# Mutating a minibinder against a YwqK family antitoxin

Our target was the YwqK family antitoxin of a toxin-antitoxin system from an unclassified Flavobacterium.

Target sequence: MTPSFKTISLFLGAVFFQSSYGQHLSTASNDSSTDINIQTEVGEVIDGKQNGLWCLYEDHILQRESHYVNGLANGLWIWYYPNGSIETVATYQMGYKKGPQISYFESGKRQSEGNYEGEDRDGIWCDYTATDPSYTQSTYKKGQLHGNYKKYDKNGTLREYGDFKDNKKTGNWTSFDVRGKLVESETFK

Starting binder: MTPEEIAKRKEELQEERAKVLAQIGEVKAAMKESKSDEERKELYEKYKKLRNKRDALNPEYLRLAAL

A model of the two together, with the target as the first chain:
């Protein structure tokens, strides 16, 4: 049996949706002709549950592509900047973030990347700067800094490394100058 | 859940969502009026947090709407 699509329009408050049993989320805006805060979410509903690709539009611009299986987030979720460039790509498994996430600056350069386990960053993460190739590599456990940390400058020179335990520096921390020469070493308890 | 409990929870979710949408509107207006790139970037991060809160409400709302 093939799913069917319906389009329903409501007066005042500008609620529009398309579905073969699809769901549309209302906006808070009135029909004052400003078109601010208009949201439209379009996708398929099977047996009362979201399935397949769902597209969210904000102010008529695609903001998010989401995948569902039987009402549960499953697969790639992609957020977009208003200019259409990718903001974030995340991976969901059966309702939870699990696996890779990559975020970008509006310029298209990478902003961060690593893995999630639920609401928490998990494992190795890289965080980049917008204007040059400097970055940090951090290790997370249950959303807290826990493990090795490295900081690289724009020329790829290691400038700092050490370990964290539960968001606090621990053990020996070492820093280097722009030429890679040891500058300082400090031990934390 | 009883029908009355379902109806009450749906109303609570609609109210909570409306508050978040209003806050999003305020942040978007502030970004439009801002003259500083740094301020707009900070406001965009605030928008992302509010967007995540809005989106976290959707699964429960849709589940209850199907009852």
């Amino acid at each position: 049996m093939t799913p069917s699509f319906k389009t329903i329009s409501l007066f005042l408050g500008a609620v529009f949706f398309q579905s073969s049993y699809g769901q549309h989320l209302s906006t808070a805006s009135n029909d004052s002709s400003t078109d601010i805060n208009i949201q439209t979410e379009v996708g398929e509903v099977i047996d009362g549950k979201q399935n397949g690709l769902w597209c969210l539009y904000e102010d008529h611009i695609l903001q998010r592509e989401s995948h569902y299986v039987n009402g549960l987030a499953n697969g790639l979720w992609i957020w977009y900047y208003p200019n259409g460039s990718i903001e974030t790509v995340a991976t969901y498994q059966m309702g939870y973030k699990k696996g890779p996430q990559i975020s970008y600056f509006e310029s298209g350069k990478r902003q961060s990347e690593g893995n999630y386990e639920g609401e928490d960053r998990d494992g190795i993460w890289c965080d980049y700067t917008a204007t040059d190739p400097s970055y940090t590599q951090s290790t997370y456990k249950k959303g807290q800094l826990h493990g090795n940390y490295k900081k690289y400058d724009k020329n790829g020179t290691l400038r700092e490394y050490g370990d964290f335990k539960d968001n606090k520096k621990t053990g020996n921390w070492t820093s280097f100058d722009v030429r890679g020469k040891l500058v300082e070493s400090e031990t934390f308890k | 859940m009883t029908p009355e409990e379902i109806a009450k929870r749906k109303e609570e979710l609609q109210e909570e969502r409306a508050k978040v949408l209003a806050q999003i509107g305020e942040v978007k207006a502030a970004m439009k009026e801002s003259k500083s790139d740094e301020e707009r970037k900070e406001l965009y991060e605030k928008y992302k947090k509010l967007r995540n809160k809005r989106d976290a409400l959707n699964p429960e709302y849709l589940r209850l709407a199907a009852l």

Every structure and outcome here was predicted by computer, and none was tested at the bench.

## Round 1: K49→A

We began on the binder's second helix, where K49 became alanine. The starting design could not be placed reliably on the target, so the lysine had no contacts we could name.

The variant was predicted to bind better and became the working design. A49 made no consistent contact with the target, so contacts did not explain the gain.

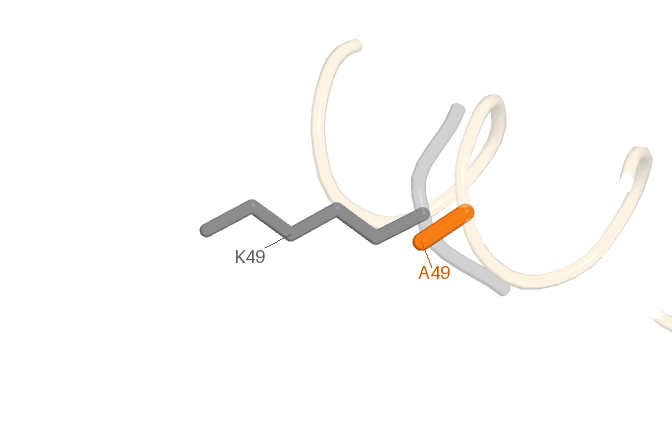
K49→A, with no target residue near enough to draw; close-ups show old side chains in gray, new ones in orange and target residues in blue. In every panel, a dashed line is a polar contact in that particular model; the text counts only contacts that most of the models share.

## Round 2: A29→Q

Over on the first helix, A29, which had no regular partner on the target, became glutamine.

Predicted binding stayed about the same, and alanine was retained. Q29 found no partner either. Binder P59 and L62 settled against target Y68 and W54, respectively, to no evident benefit.

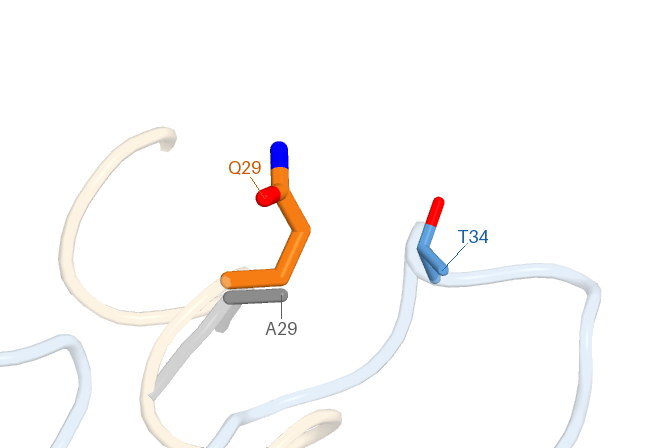
A29→Q, shown with target T34.

## Round 3: L21→M + N58→D + L62→N

On the first helix, L21 had a backbone hydrogen bond to target N37 and leaned on target Q39. On the second, N58 hydrogen-bonded to target E41, and L62 rested against target Q50.

This combination was predicted to bind far better, and all three mutations entered the working design. The binder shifted position. M21 kept the backbone bond, D58 just grazed target R64, and N62 brushed target Q50, Y68, G71 and L72.

Now look beyond the mutated sites. Binder R17 and K28 gained hydrogen bonds to target Q39 and N37, respectively, and binder Y44 met target P82, while binder R54 let go of target L56 and Q63. The benefit may have come from this reseating, but we could not credit any single mutation.

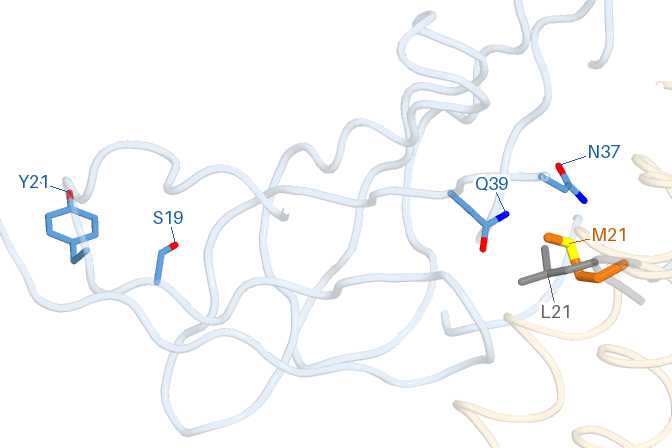
L21→M, shown with target S19, Y21, N37 and Q39.

## Round 4: P59→L

Next, leucine replaced P59, which lay in the second helix against the target's aromatic W77 and Y92.

The result was predicted to bind better, so leucine was carried forward. It touched the same rings, and binder A66 now reached target L72, although binder R51 and D55 lost their packing against target Q63 and R64. Why might this help? Proline lacks the backbone NH that a helix uses for hydrogen bonding, so leucine plausibly steadied the helix while still offering the rings a nonpolar surface.

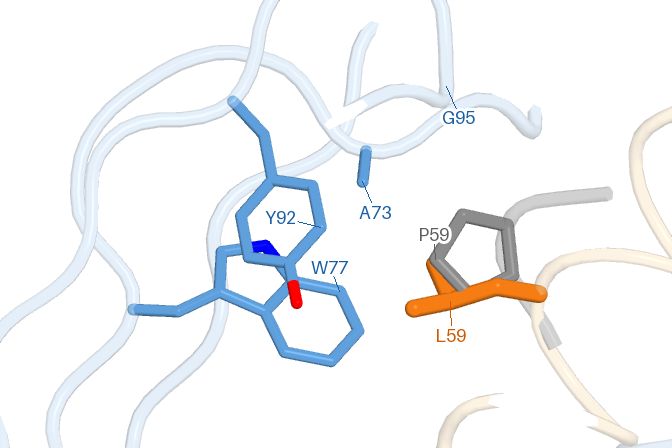
P59→L, shown with target A73, W77, Y92 and G95.

## Round 5: Q14→N + A18→M + Y61→F

Here Q14, on the first helix, only skimmed target Y21. Neither A18, a turn along, nor Y61, on the second helix, had a lasting contact.

Predicted binding was essentially unchanged, and the set was dropped. N14 and F61 both lay against target Y21, while M18 stayed free. Binder R51 picked up target Q63, and binder K28 came off target I36. These changes may have cancelled, or simply mattered little.

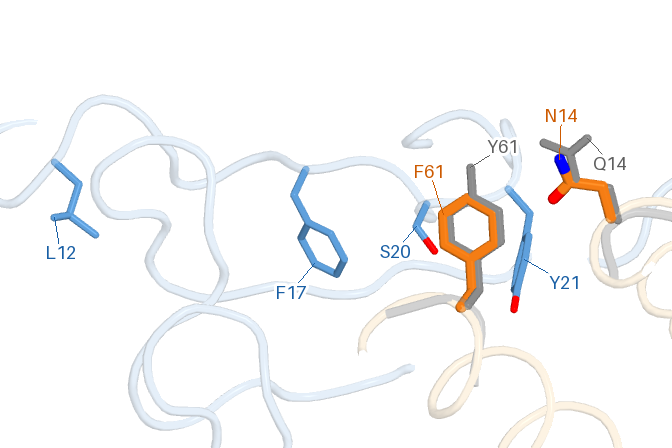
Q14→N + Y61→F, shown with target L12, F17, S20 and Y21.

## Round 6: D58→Q

We returned to the second helix, where D58, by now without a dependable target contact, became glutamine.

The variant was expected to bind about as well, and aspartate stayed. Q58 was equally unengaged. The binder moved, bringing its R51 against target Q63 and breaking the hydrogen bond from its R17 to target Q39. Apparently position 58 did not require a negative charge.

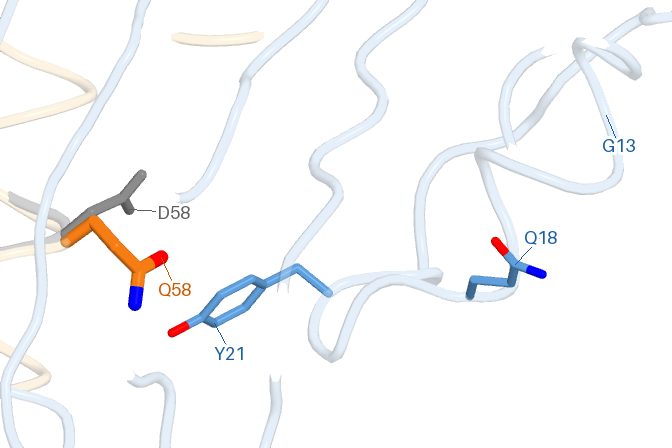
D58→Q, shown with target G13, Q18 and Y21.

## Round 7: K48→E + R51→Y + Y61→L

All three sites lay on the second helix. K48 and R51 each formed a salt bridge with target E87, and R51 also lay against target W79. Y61 had no regular partner.

This variant was predicted to bind far worse and was discarded. It could no longer be placed with confidence, leaving no new contacts to inspect. But think about the charges: target E87 lost its positive partners and was offered a glutamate instead. That was a likely cause, though the mutations were not tested separately.

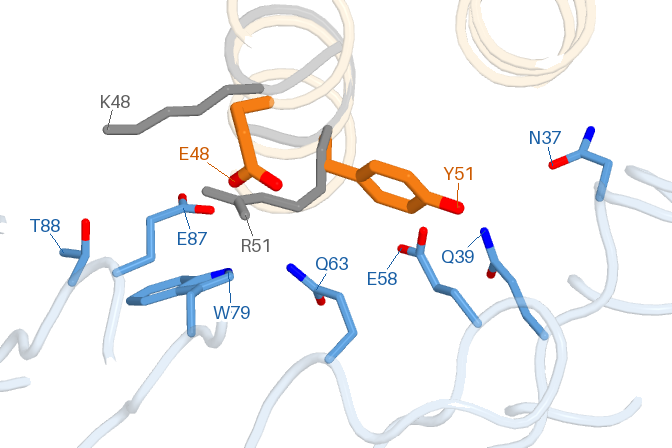
K48→E + R51→Y, laid onto the working design's pose, with target residues including E58, Q63, W79 and E87.

## Round 8: A66→L

Near the end of the second helix, A66, which sat against target L72, became leucine.

The prediction showed no real change in binding, so we kept alanine. L66 spread across the target's K49, G71 and L72, and binder R51 met target Q63. Perhaps this edge of the interface was too exposed for extra nonpolar surface to pay off.

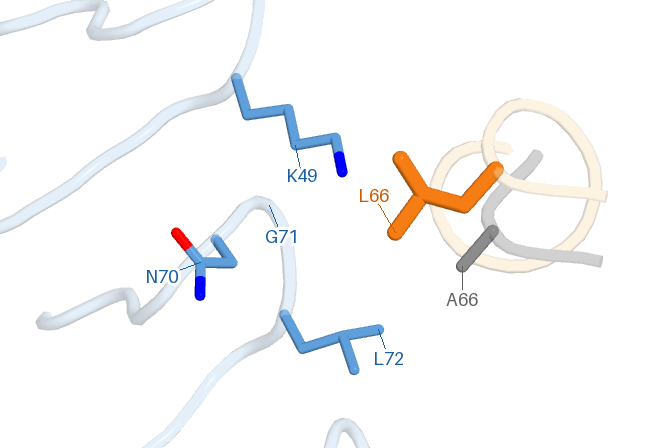
A66→L, shown with target K49, N70, G71 and L72.

## Round 9: K10→R

Early in the first helix, K10, which made no persistent contact with the target, became arginine.

Modelled binding held level, and the working design stood. R10 preserved the charge and likewise engaged nothing. Binder K28 slipped off target I36, as in round 5, suggesting that this particular packing was dispensable.

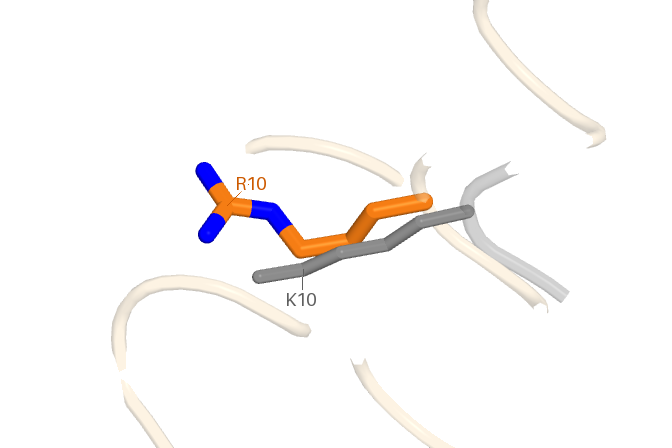
K10→R, with no target residue near enough to draw.

## Round 10: A29→W

The first helix's A29, now in faint contact with target I36, became tryptophan.

Binding was predicted to be much the same, and the mutation was left behind. The large ring did rest on I36, in a target loop. Since neither glutamine nor tryptophan differed much from alanine, this position seemed to contribute little.

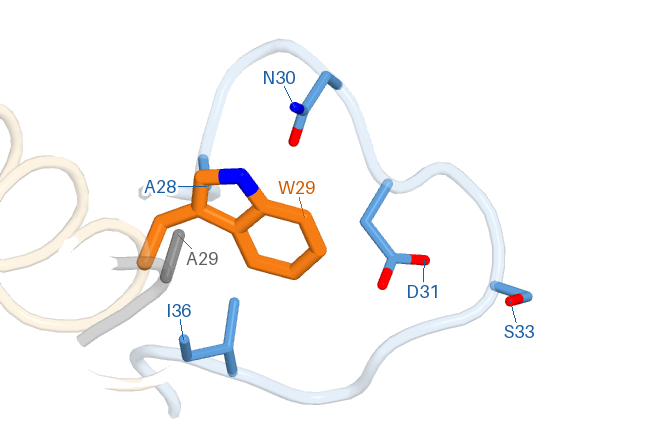
A29→W, shown with target A28, N30, D31, S33 and I36.

## Round 11: K28→R + K48→N + D58→N

On the first helix, K28 lay against target I36 and formed salt bridges with target E58 and D59. On the second, K48 paired with target E87, while D58 had no stable partner.

Together these mutations were predicted to make binding far worse, and none was kept. R28 touched target N37 and still paired with target D59, but no longer with E58. N48 offered target E87 only a hydrogen bond, and N58 remained unengaged. As the binder shifted, its R17 and M21 lost their hydrogen bonds to target Q39 and N37.

Binder R51 gained target Q63, and binder R63 gained a salt bridge to target E119, but these did not compensate. Weaker charge pairing at target E58 and E87 was a reasonable explanation, though the blame could not be divided among the mutations.

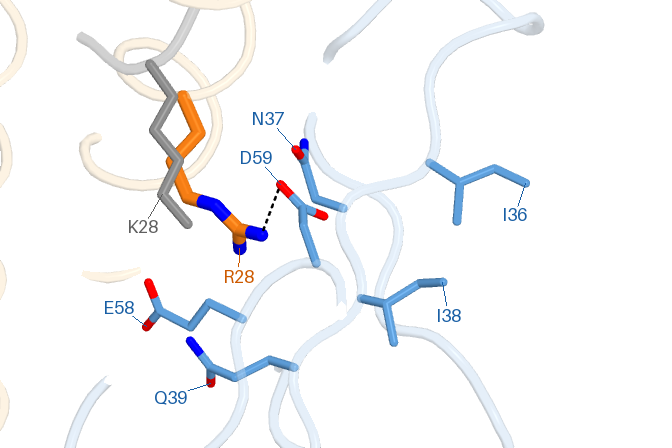
K28→R, shown with target I36, N37, I38, Q39, E58 and D59.

## Round 12: R17→H

Histidine then replaced R17, which reached from the first helix to hydrogen-bond with target Q39.

Predicted binding hardly moved, and arginine remained. The shorter H17 held no consistent contact, and the binder shifted. As in round 6, the bond to Q39 appeared to be expendable.

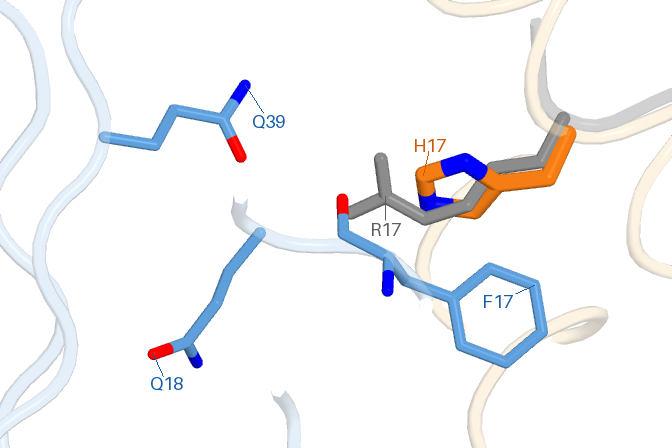
R17→H, shown with target F17, Q18 and Q39.

## Round 13: A18→K + K28→G + R51→M

On the first helix, A18 had no lasting contact, while K28 touched target I36 and paired with target E58 and D59. On the second, R51 lay against target W79 and paired with target E87.

The design was predicted to bind far worse, lost any reliable placement, and was set aside. Neither glycine nor methionine can form a salt bridge, and glycine also tends to loosen helices. Lost charge pairing was again the likely story, though we could not exclude an effect of K18.

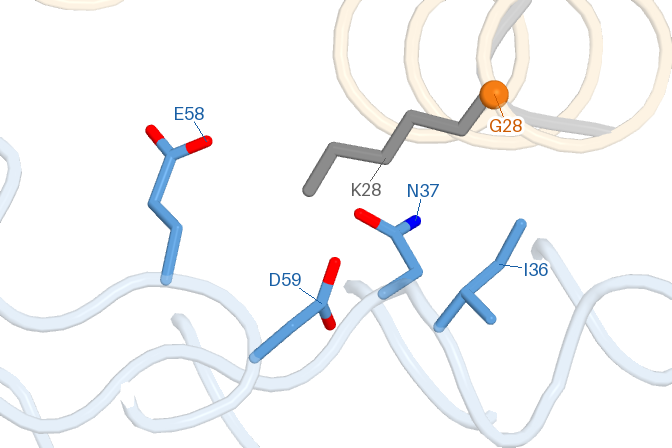
K28→G, laid onto the working design's pose, with target I36, N37, E58 and D59.

## Round 14: K32→Q

Late in the first helix, K32, which merely brushed target I36, became glutamine.

The two designs were predicted to bind about equally, so lysine stayed. Q32 made the same glancing contact. Presumably this charge was easy to spare because it had no acidic partner on the target.

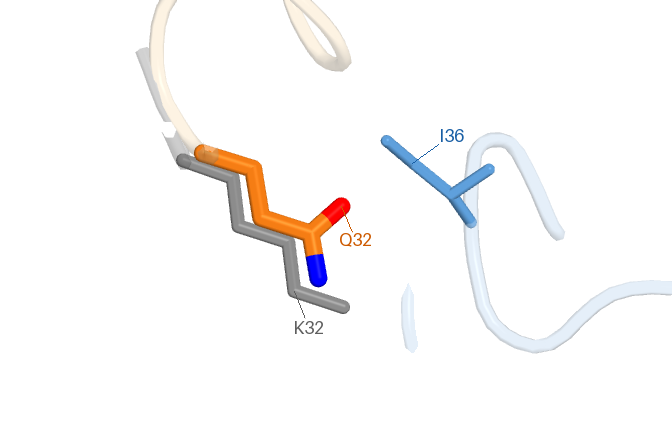
K32→Q, shown with target I36.

## Round 15: R63→L

On the second helix, R63 lay across target G95 and Y96, hydrogen-bonding to the G95 backbone and to Y96. It became leucine.

This variant was predicted to bind worse, and arginine was retained. L63 only grazed target L72, and binder A66 lost its hold on that residue, although binder R51 gained target Q63. Leucine probably lacked both the reach and the hydrogen-bond donors that this patch favored.

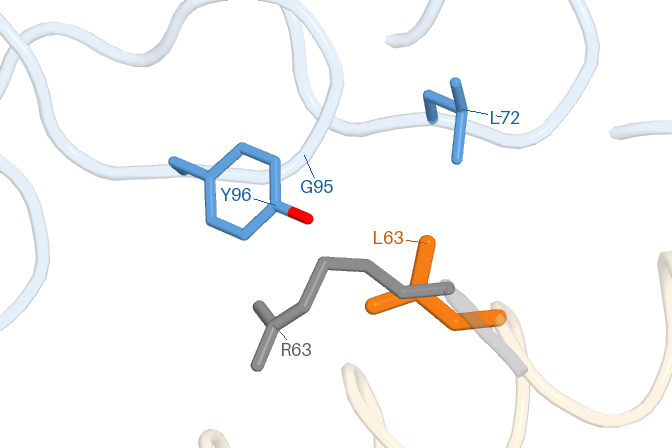
R63→L, shown with target L72, G95 and Y96.

## L21→M + K49→A + N58→D + P59→L + L62→N

The best design overall was the one from round 4. With these five mutations, it had a confidently modelled interface and was predicted to bind far better than the start.

Final binder: MTPEEIAKRKEELQEERAKVMAQIGEVKAAMKESKSDEERKELYEKYKALRNKRDALDLEYNRLAAL

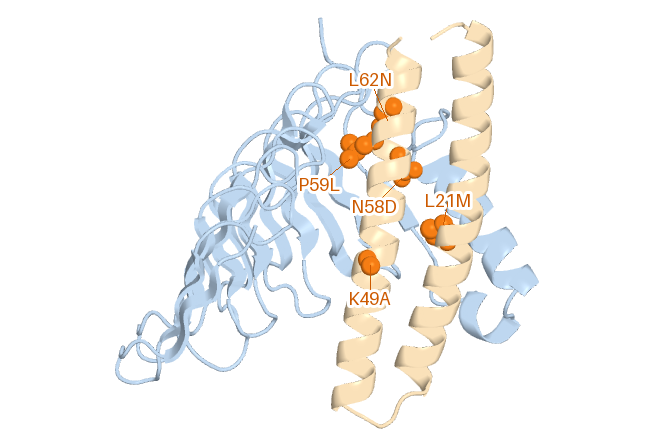
The whole final complex, with the target in pale blue, the binder in pale orange and side chains that differ from the start as orange spheres.

So what did this target want? Above all, the predictions favored positive side chains facing its acidic residues: binder K28 at target E58 and D59, and binder K48 and R51 at target E87. Every large setback altered two of those three binder residues, although none was tested alone. The predictions also favored a long hydrogen-bond donor at binder position 63, facing target G95 and Y96, and a helix-friendly, nonpolar leucine at 59, against target W77 and Y92.

Other modelled contacts were never probed by mutation. Binder Y44 touched target Y81 and P82 and hydrogen-bonded to E87, binder Y47 and R54 engaged target E58, and binder D55 paired with target R64 and hydrogen-bonded to W79. In the binder, M21, D58 and N62 were favored as a set, and A49 for reasons the contacts left open.

The predictions argued against stripping or reversing the paired charges, leaving proline at binder position 59, or putting leucine at 63. They gave no reward for extra packing at binder positions 14, 29, 61 or 66.